Target, ribose 5-phosphate isomerase from Clostridia: MLKIKGVNKINKYENIIMILCQYYEVNYEEFNKLLKKREKSYLTVLLMKKFRCLNSEGLKEKLGIISNRSLHYKIKIAEEKILINKKFRDEYFELEEKIKENLKNA

Starting nanobody, numbered sequentially along its chain: EVQLVESGGGLVQPGGSLRLSCAASGFTFTNNSIIGWVRRAPGKGEELVARLTPVISRTYYADSVKGRFTISADISKNTAYLQMNSLRVEDTAVYYCARLRLGGAGVSAIDIWGQGTLVTVSS

In silico complex, binder last:
């Protein structure tokens, strides 16, 4: 029986996903469904950019996209949402602070 | 072996205060843990009275205890607490510390139950 190495350690990417799940009060399966609907995907991708997790394995699959070009386009749209949408902006900054504090204390 | 062990229960008069402690062993509370307190009164089912989600600094309290009970945790001591103030006879119950799984609500989300500590509020 092979030991599953690496699954005992929560990397930065996985930690961010867990914080998002706790913030939205959903499990991983439910969160994956939220990501496939566009609303939380923009917020998630912007957070992943902020914390240098855009190259994390599985991110594009969770977002339902295939290419880096589509990923970068989604980021551009998310950055525009920061400028024009108060609800999106407030949610983003609240999560950004929670993630910073969690990573600082890790 | 994974355990949650409560302490601090006992007999207290109405209007009094009590602080319950919950020590984790076999695993470590982290900021990613979801911690709860459940009570079971005689002849009643389980009631989730408090929940703490430390990573986002979020708490939940049942309406029956809101304003009187406070959940907290000291991650460095691997311990959770329930401060119970202004106690009433109807708060008499066995109190269980719990760890909750991600995404669940209420008692059905509990994946680790404590052993329980009896709180009796009586003249």
């Amino acid at each position: 029986m092979l030991k599953i190495k690496g699954v005992n350690k929560i990397n930065k990417y996985e930690n961010i996903i867990m914080i998002l799940c706790q913030y939205y009060e959903v499990n991983y399966e439910e969160f994956n469904k939220l990501l496939k609907k566009r609303e939380k995907s923009y917020l998630t991708v912007l957070l992943m950019k902020k914390f240098r997790c855009l190259n994390s394995e599985g991110l594009k699959e969770k977002l339902g996209i295939i290419s880096n070009r589509s990923l970068h386009y989604k980021i551009k749209i998310a950055e525009e949402k920061i400028l024009i949408n108060k609800k999106f902006r407030d949610e983003y900054f609240e999560l950004e602070e929670k993630i910073k504090e969690n990573l600082k204390n890790a | 072996e994974v355990q949650l062990v409560e302490s601090g229960g006992g007999l207290v008069q109405p209007g009094g205060s009590l602080r319950l402690s919950c020590a984790a062993s076999g695993f470590t509370f982290t900021n990613n843990s979801i911690i709860g307190w459940v009570r079971r009164a005689p002849g009643k089912g389980e009631e989730l009275v408090a929940r703490l989600t430390p990573v986002i600094s979020r708490t939940y309290y049942a309406d029956s205890v809101k304003g009187r009970f406070t959940i907290s945790a000291d991650i460095s001591k691997n311990t959770a607490y329930l401060q119970m103030n202004s106690l009433r006879v109807e708060d008499t119950a066995v109190y269980y510390c719990a760890r909750l799984r991600l995404g669940g609500a209420g008692v059905s989300a509990i994946d680790i139950w404590g052993q329980g500590t009896l709180v009796t509020v009586s003249s």

All structures and binding outcomes described here were predicted by computation, not measured.

## Variant 1: R58K

The mutation R58K, in the binder's CDR2, was predicted to be damaging. Arg58 had formed a salt bridge with target Glu25, lain against target Tyr23 and donated a hydrogen bond to that tyrosine's backbone. The variant could not be placed reliably on the target. Lysine keeps the charge, but its single amino group was probably a poor substitute for the broad guanidinium.

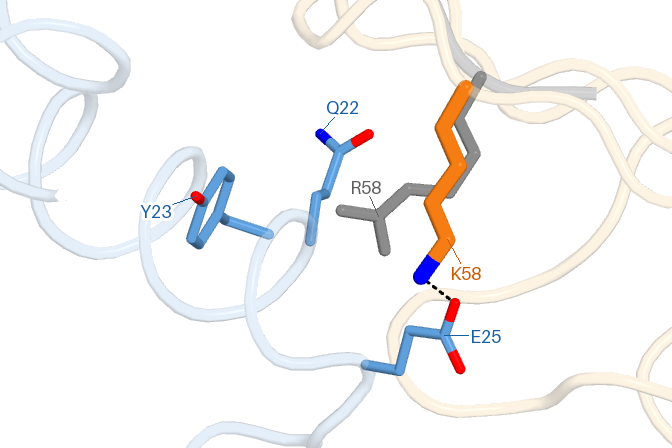
R58K beside target Gln22, Tyr23 and Glu25, with the old side chain in gray, the new one in orange and the target residues in blue. The close-ups each come from a single predicted structure, whose polar contacts are dashed; some don't hold up in repeat predictions, and the text doesn't count them.

## Variant 2: N31S, R58K, R101P

Together, N31S, R58K and R101P were predicted to be severely damaging. Binder Asn31 had only grazed target Asn102 and Asn105, and binder Arg101 had made no lasting contact. Lost contacts thus hardly explained why this fared worse than R58K alone, although proline may have distorted CDR3.

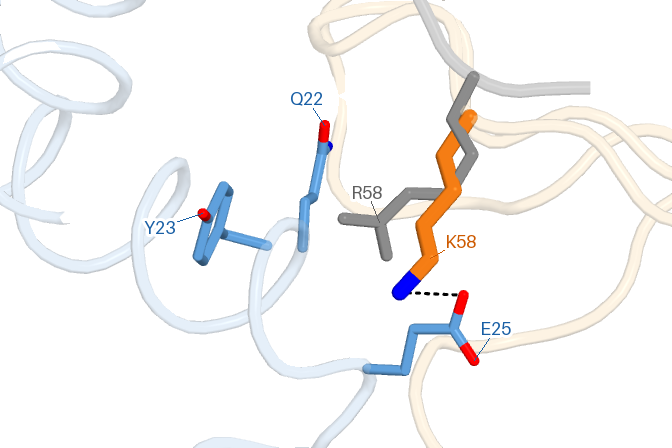
R58K with target Gln22, Tyr23 and Glu25.

## Variant 3: N32P, T53N, G103K

The combination of N32P, T53N and G103K was predicted to be damaging. Binder Asn32 had hydrogen-bonded to target Asn15, touched target Met18 and bonded through its backbone to target Gln22, on which binder Thr53 also rested. Binder Gly103 had skimmed the target loop from Glu25 to Asn27. Proline might have disturbed the backbone bond, but no dependable model emerged and no single mutation could be blamed.

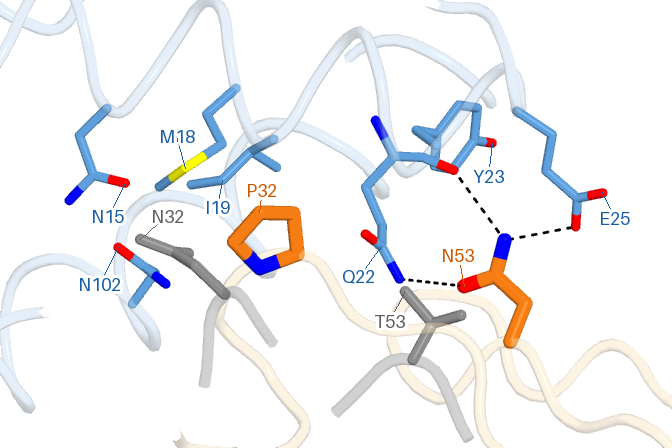
N32P and T53N with target residues including Asn15, Met18 and Gln22.

## Variant 4: I34T, I56E

Pairing I34T with I56E was predicted to be highly damaging. Binder Ile34 had leaned on target Gln22, while binder Ile56 had packed against target Tyr23 and Lys98, with a backbone hydrogen bond to the latter. Both replacements were more polar, and any attraction between glutamate and Lys98 apparently failed to repay the lost nonpolar surface.

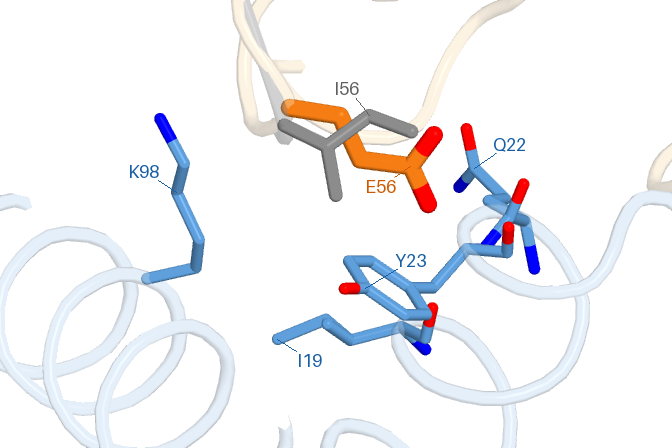
I56E overlaid on the earlier pose, near target Tyr23 and Lys98.

## Variant 5: I56M, L102H

I56M with L102H was also predicted to be severely damaging. Leu102 had been the binder's main CDR3 contact, lying against target Cys21, Gln22, Asn27 and Tyr28. A flat, polar histidine may have fitted that patch badly, or a flexible methionine may have loosened the packing on target Tyr23. The starting design remained the running best.

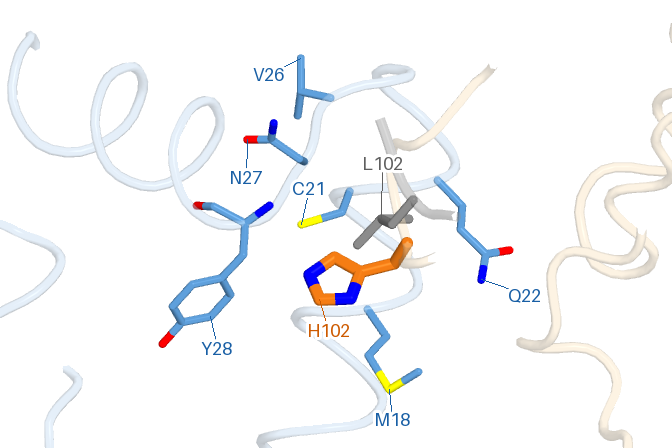
L102H among target residues including Cys21, Gln22, Asn27 and Tyr28.

## Variant 6: A105T

In CDR3, A105T was predicted to be advantageous. Binder Ala105 had no steady contact with the target, whereas Thr105 packed against target Glu25, already the partner of binder Arg58. The slightly larger side chain seemed to span a gap that alanine left open. This variant became the running best, and Thr105 was carried forward.

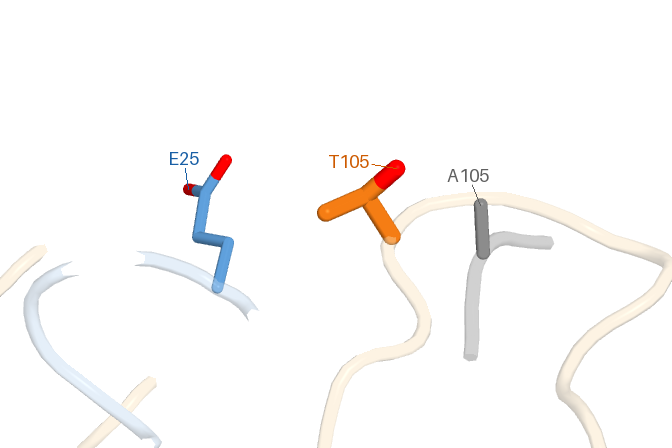
A105T beside target Glu25.

## Variant 7: I34T, V55N, R58K

Adding I34T, V55N and R58K was predicted to be strongly damaging. Binder Val55 had nestled against target Ile19, Gln22 and Asn102, where a polar amide could be costly to bury. With no trustworthy structure, and with R58K already unfavorable alone, the share due to V55N stayed unknown.

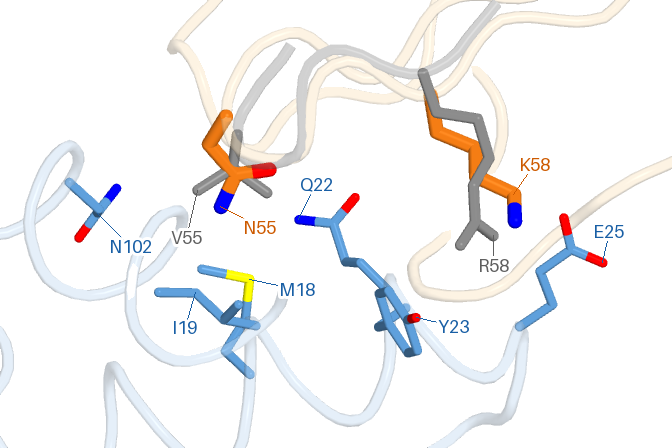
V55N and R58K overlaid on the earlier pose, near target Ile19, Gln22, Tyr23 and Glu25.

## Variant 8: G103L

On its own, G103L was predicted to be severely damaging. Binder Gly103 had only brushed target Glu25, Val26 and Asn27, so there was little contact to lose. More likely, glycine left room for this target loop, or allowed a bend in CDR3 that other residues adopt less easily.

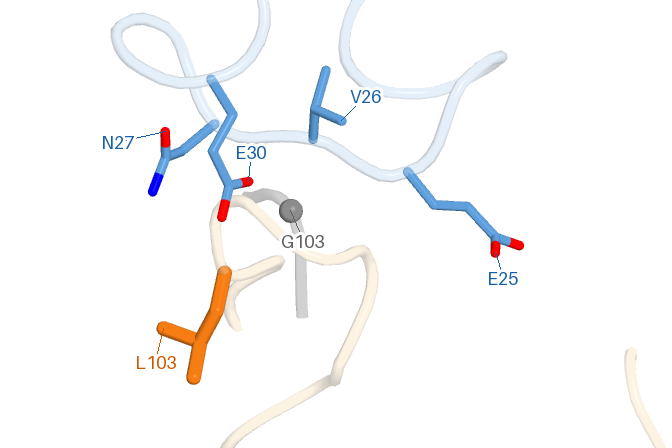
G103L overlaid on the earlier pose, near target Glu25, Val26, Asn27 and Glu30.

## Variant 9: I56D, G103H

The pair I56D and G103H was predicted to be very damaging. Aspartate put a short, charged group where binder Ile56 had met target Tyr23 and Lys98, and histidine added a ring beside the target loop. Either could have accounted for the lack of a convincing bound model.

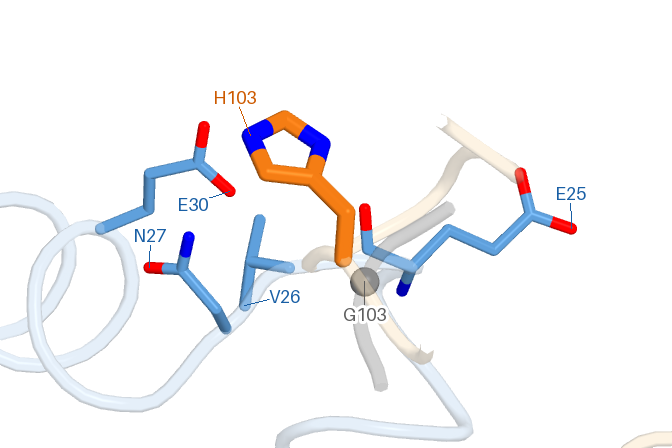
G103H overlaid on the earlier pose, near target Glu25, Val26, Asn27 and Glu30.

## Variant 10: R58K

Repeated with Thr105 present, R58K was again predicted to be damaging. This time the complex could be modelled: binder Lys58 kept the salt bridge to target Glu25 but lost both the packing on target Tyr23 and the hydrogen bond to its backbone. Charge therefore appeared to be only part of what arginine supplied.

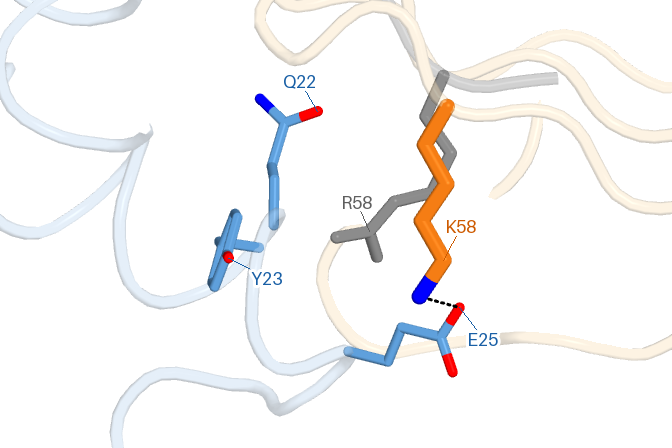
R58K with target Gln22, Tyr23 and Glu25.

## Variant 11: I34W

The CDR1 mutation I34W was predicted to be highly damaging. Binder Ile34 had touched target Gln22, a residue also surrounded by binder Asn32, Thr53, Val55 and Leu102. So crowded a site probably had no space for an indole ring.

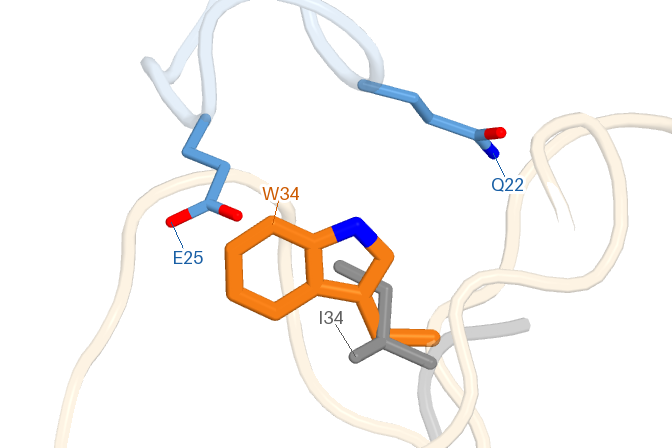
I34W beside target Gln22 and Glu25.

## Variant 12: R58N

R58N was predicted to be severely damaging, more so than R58K. Asparagine is neutral and short, so it presumably gave up the salt bridge to target Glu25 as well as the hold on target Tyr23. Although no reliable structure confirmed this, it matched the order of arginine, then lysine, then asparagine.

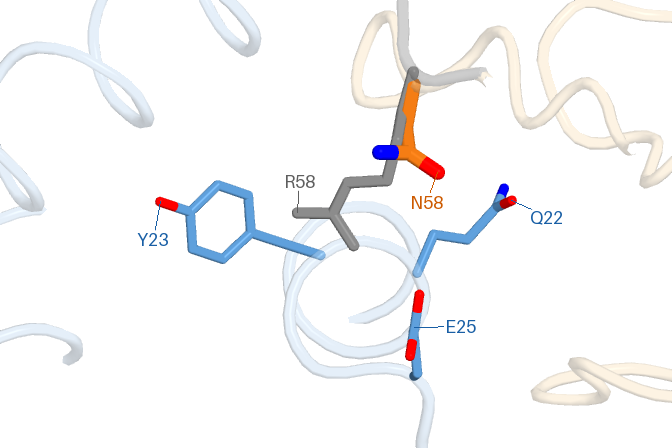
R58N overlaid on the earlier pose, near target Gln22, Tyr23 and Glu25.

## Variant 13: V55T, I56D, L102Y

Taken together, V55T, I56D and L102Y were predicted to be strongly damaging. Three aliphatic binder residues, whose target partners included Ile19, Tyr23 and Cys21 respectively, gained polar groups at once. Weaker hydrophobic packing or crowding by the tyrosine was plausible, but the effects could not be separated.

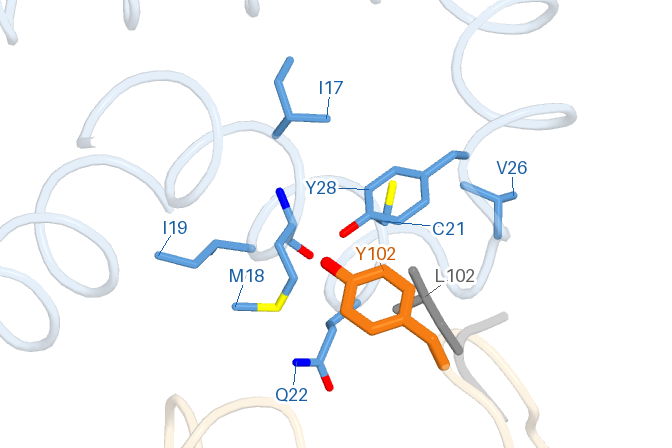
L102Y overlaid on the earlier pose, near target Met18, Cys21, Gln22 and Tyr28.

## Variant 14: S57E

In CDR2, S57E was predicted to be very damaging. Binder Ser57 had made only glancing contact with target Lys98, which did not explain so large an effect. Repulsion from nearby target Glu101 was one possibility.

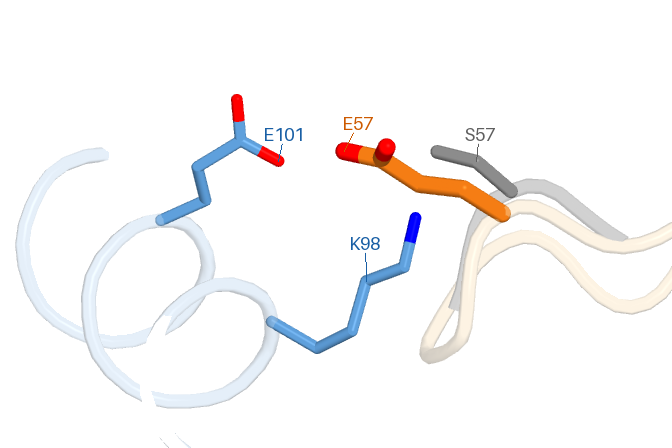
S57E overlaid on the earlier pose, near target Lys98 and Glu101.

## Variant 15: N32F, V55L

The double mutation N32F and V55L was predicted to be advantageous. Binder Phe32 kept the contact with target Met18 and the backbone hydrogen bond to target Gln22, and also reached target Ile10. Binder Leu55 retained valine's three partners, adding target Met18 and a backbone hydrogen bond to target Asn102, while binder Ile56 gained a contact with Gln22. Fuller coverage of the target's nonpolar surface was a likely cause. Both mutations passed into the running best.

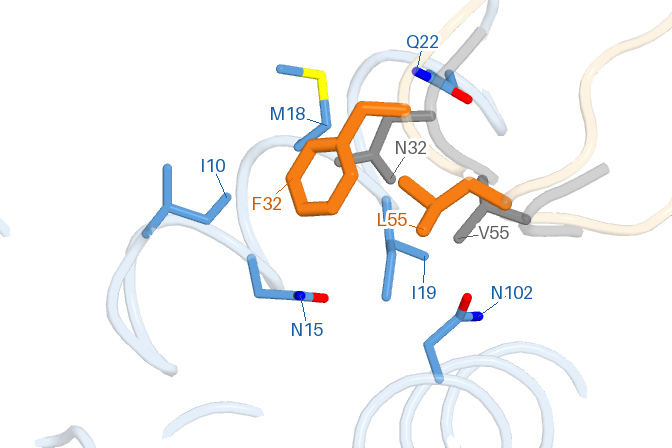
N32F and V55L with target Ile10, Asn15, Met18, Ile19, Gln22 and Asn102.

## Variant 16: R58F, G103W, T105K

Combining R58F, G103W and T105K was predicted to be severely damaging. All three binder positions had bordered target Glu25. Phenylalanine could not supply arginine's salt bridge, tryptophan brought bulk to the glycine site, and lysine replaced the threonine that had rested on Glu25. Any benefit from its positive charge was evidently outweighed.

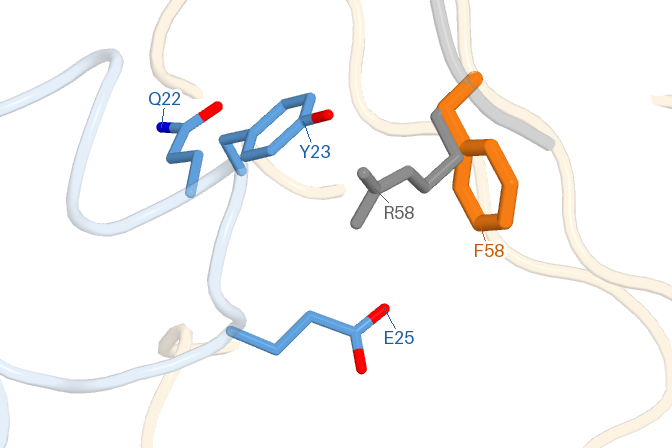
R58F overlaid on the earlier pose, near target Gln22, Tyr23 and Glu25.

## Variant 17: T28G, L55V, A109G

The set T28G, L55V and A109G was predicted to be advantageous and became the running best. Restoring binder Val55 gave up its contact with target Met18 and the hydrogen bond to target Asn102. Binder Ile56 lost target Gln22, while binder Phe32 gained target Ile19. Binder positions 28 and 109 had no steady target contact before or after. The contacts did not readily explain the gain, though the glycines may have let their loops settle differently.

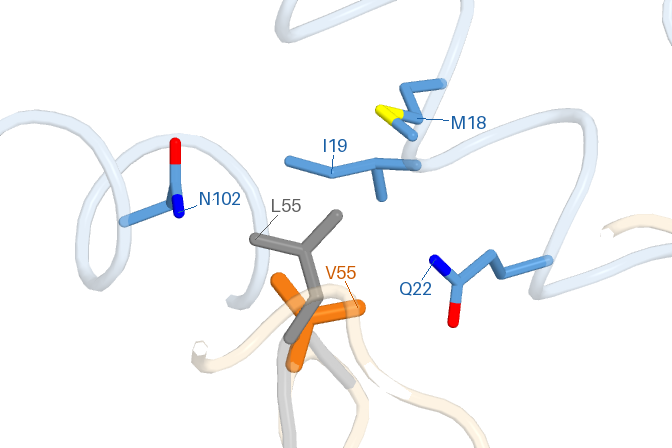
L55V with target Met18, Ile19, Gln22 and Asn102.

## Variant 18: F32N

The reversion F32N was predicted to be damaging. In the running best, binder Phe32 had spread across target Asn15, Met18, Ile19 and Asn102. Asparagine kept only Met18 and the backbone hydrogen bond to target Gln22. This single change isolated the value of phenylalanine, which probably lay in the broad packing surface of its ring.

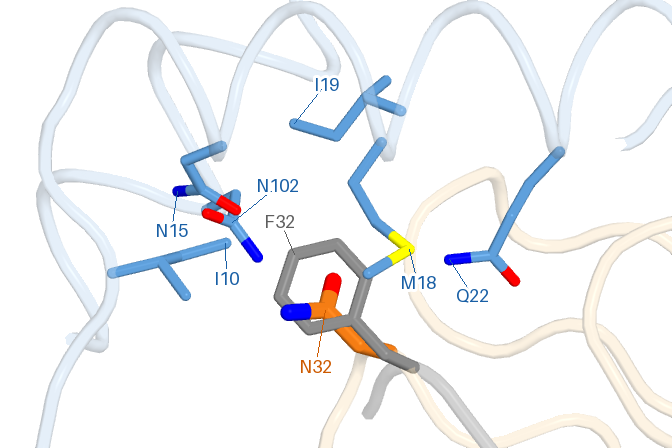
F32N with target residues including Asn15, Met18, Ile19 and Asn102.

## Variant 19: G103I

G103I was predicted to be highly damaging. Binder Gly103 had still lain lightly against target Glu25, Val26 and Asn27, and isoleucine, like leucine before it, yielded no credible complex. Limited space or a need for glycine's backbone freedom again seemed likely.

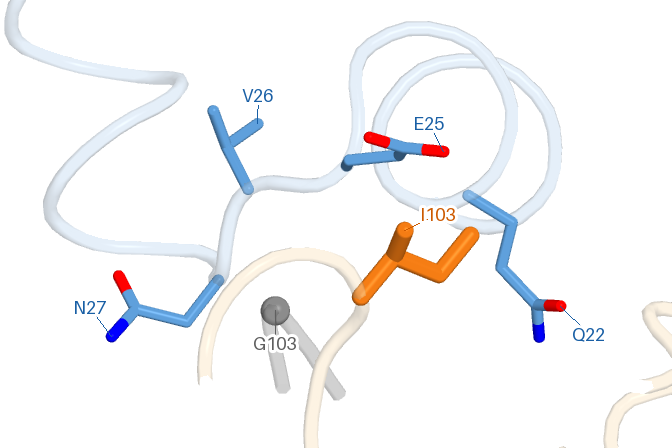
G103I overlaid on the earlier pose, near target Gln22, Glu25, Val26 and Asn27.

## The overall best and what the predictions favored

Variant 17 was the best overall and was predicted to be far better than the starting design, from which it differed by T28G, N32F, A105T and A109G. Its interface was modelled with confidence.

Its sequence: EVQLVESGGGLVQPGGSLRLSCAASGFGFTNFSIIGWVRRAPGKGEELVARLTPVISRTYYADSVKGRFTISADISKNTAYLQMNSLRVEDTAVYYCARLRLGGTGVSGIDIWGQGTLVTVSS

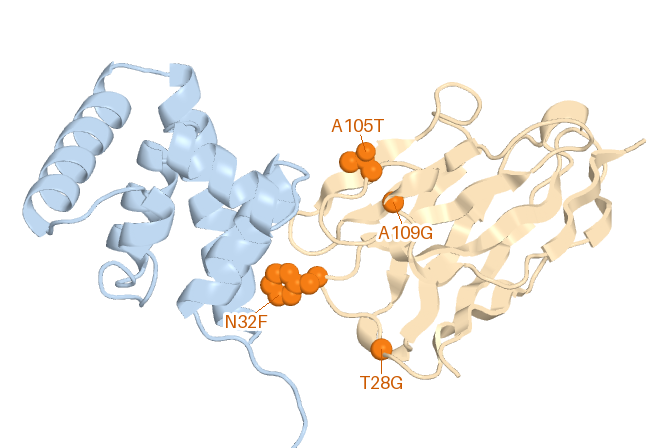
The whole final complex, with the target in pale blue, the binder in pale orange and the side chains that differ from the start as orange spheres.

The predictions favored a binder that enclosed target Gln22, using the backbone of residue 32 and the modest side chains of Ile34, Thr53, Val55 and Leu102. Around that center they favored nonpolar packing: an aromatic ring at binder position 32 over target Met18 and Ile19, and aliphatic residues at binder positions 55, 56 and 102, against target Ile19, Tyr23 and Tyr28 respectively. Target Glu25 was best served by arginine at binder position 58, which also held target Tyr23, and by threonine at binder position 105. Binder Arg51 made a further salt bridge to Glu25 in the final model.

The predictions argued against replacing Gly103 with a bulky residue, enlarging Ile34 to tryptophan, placing glutamate at binder position 57, or exchanging Arg58 even for lysine. They also disfavored polar or charged residues at the binder's aliphatic positions, although that evidence came only from combined mutations.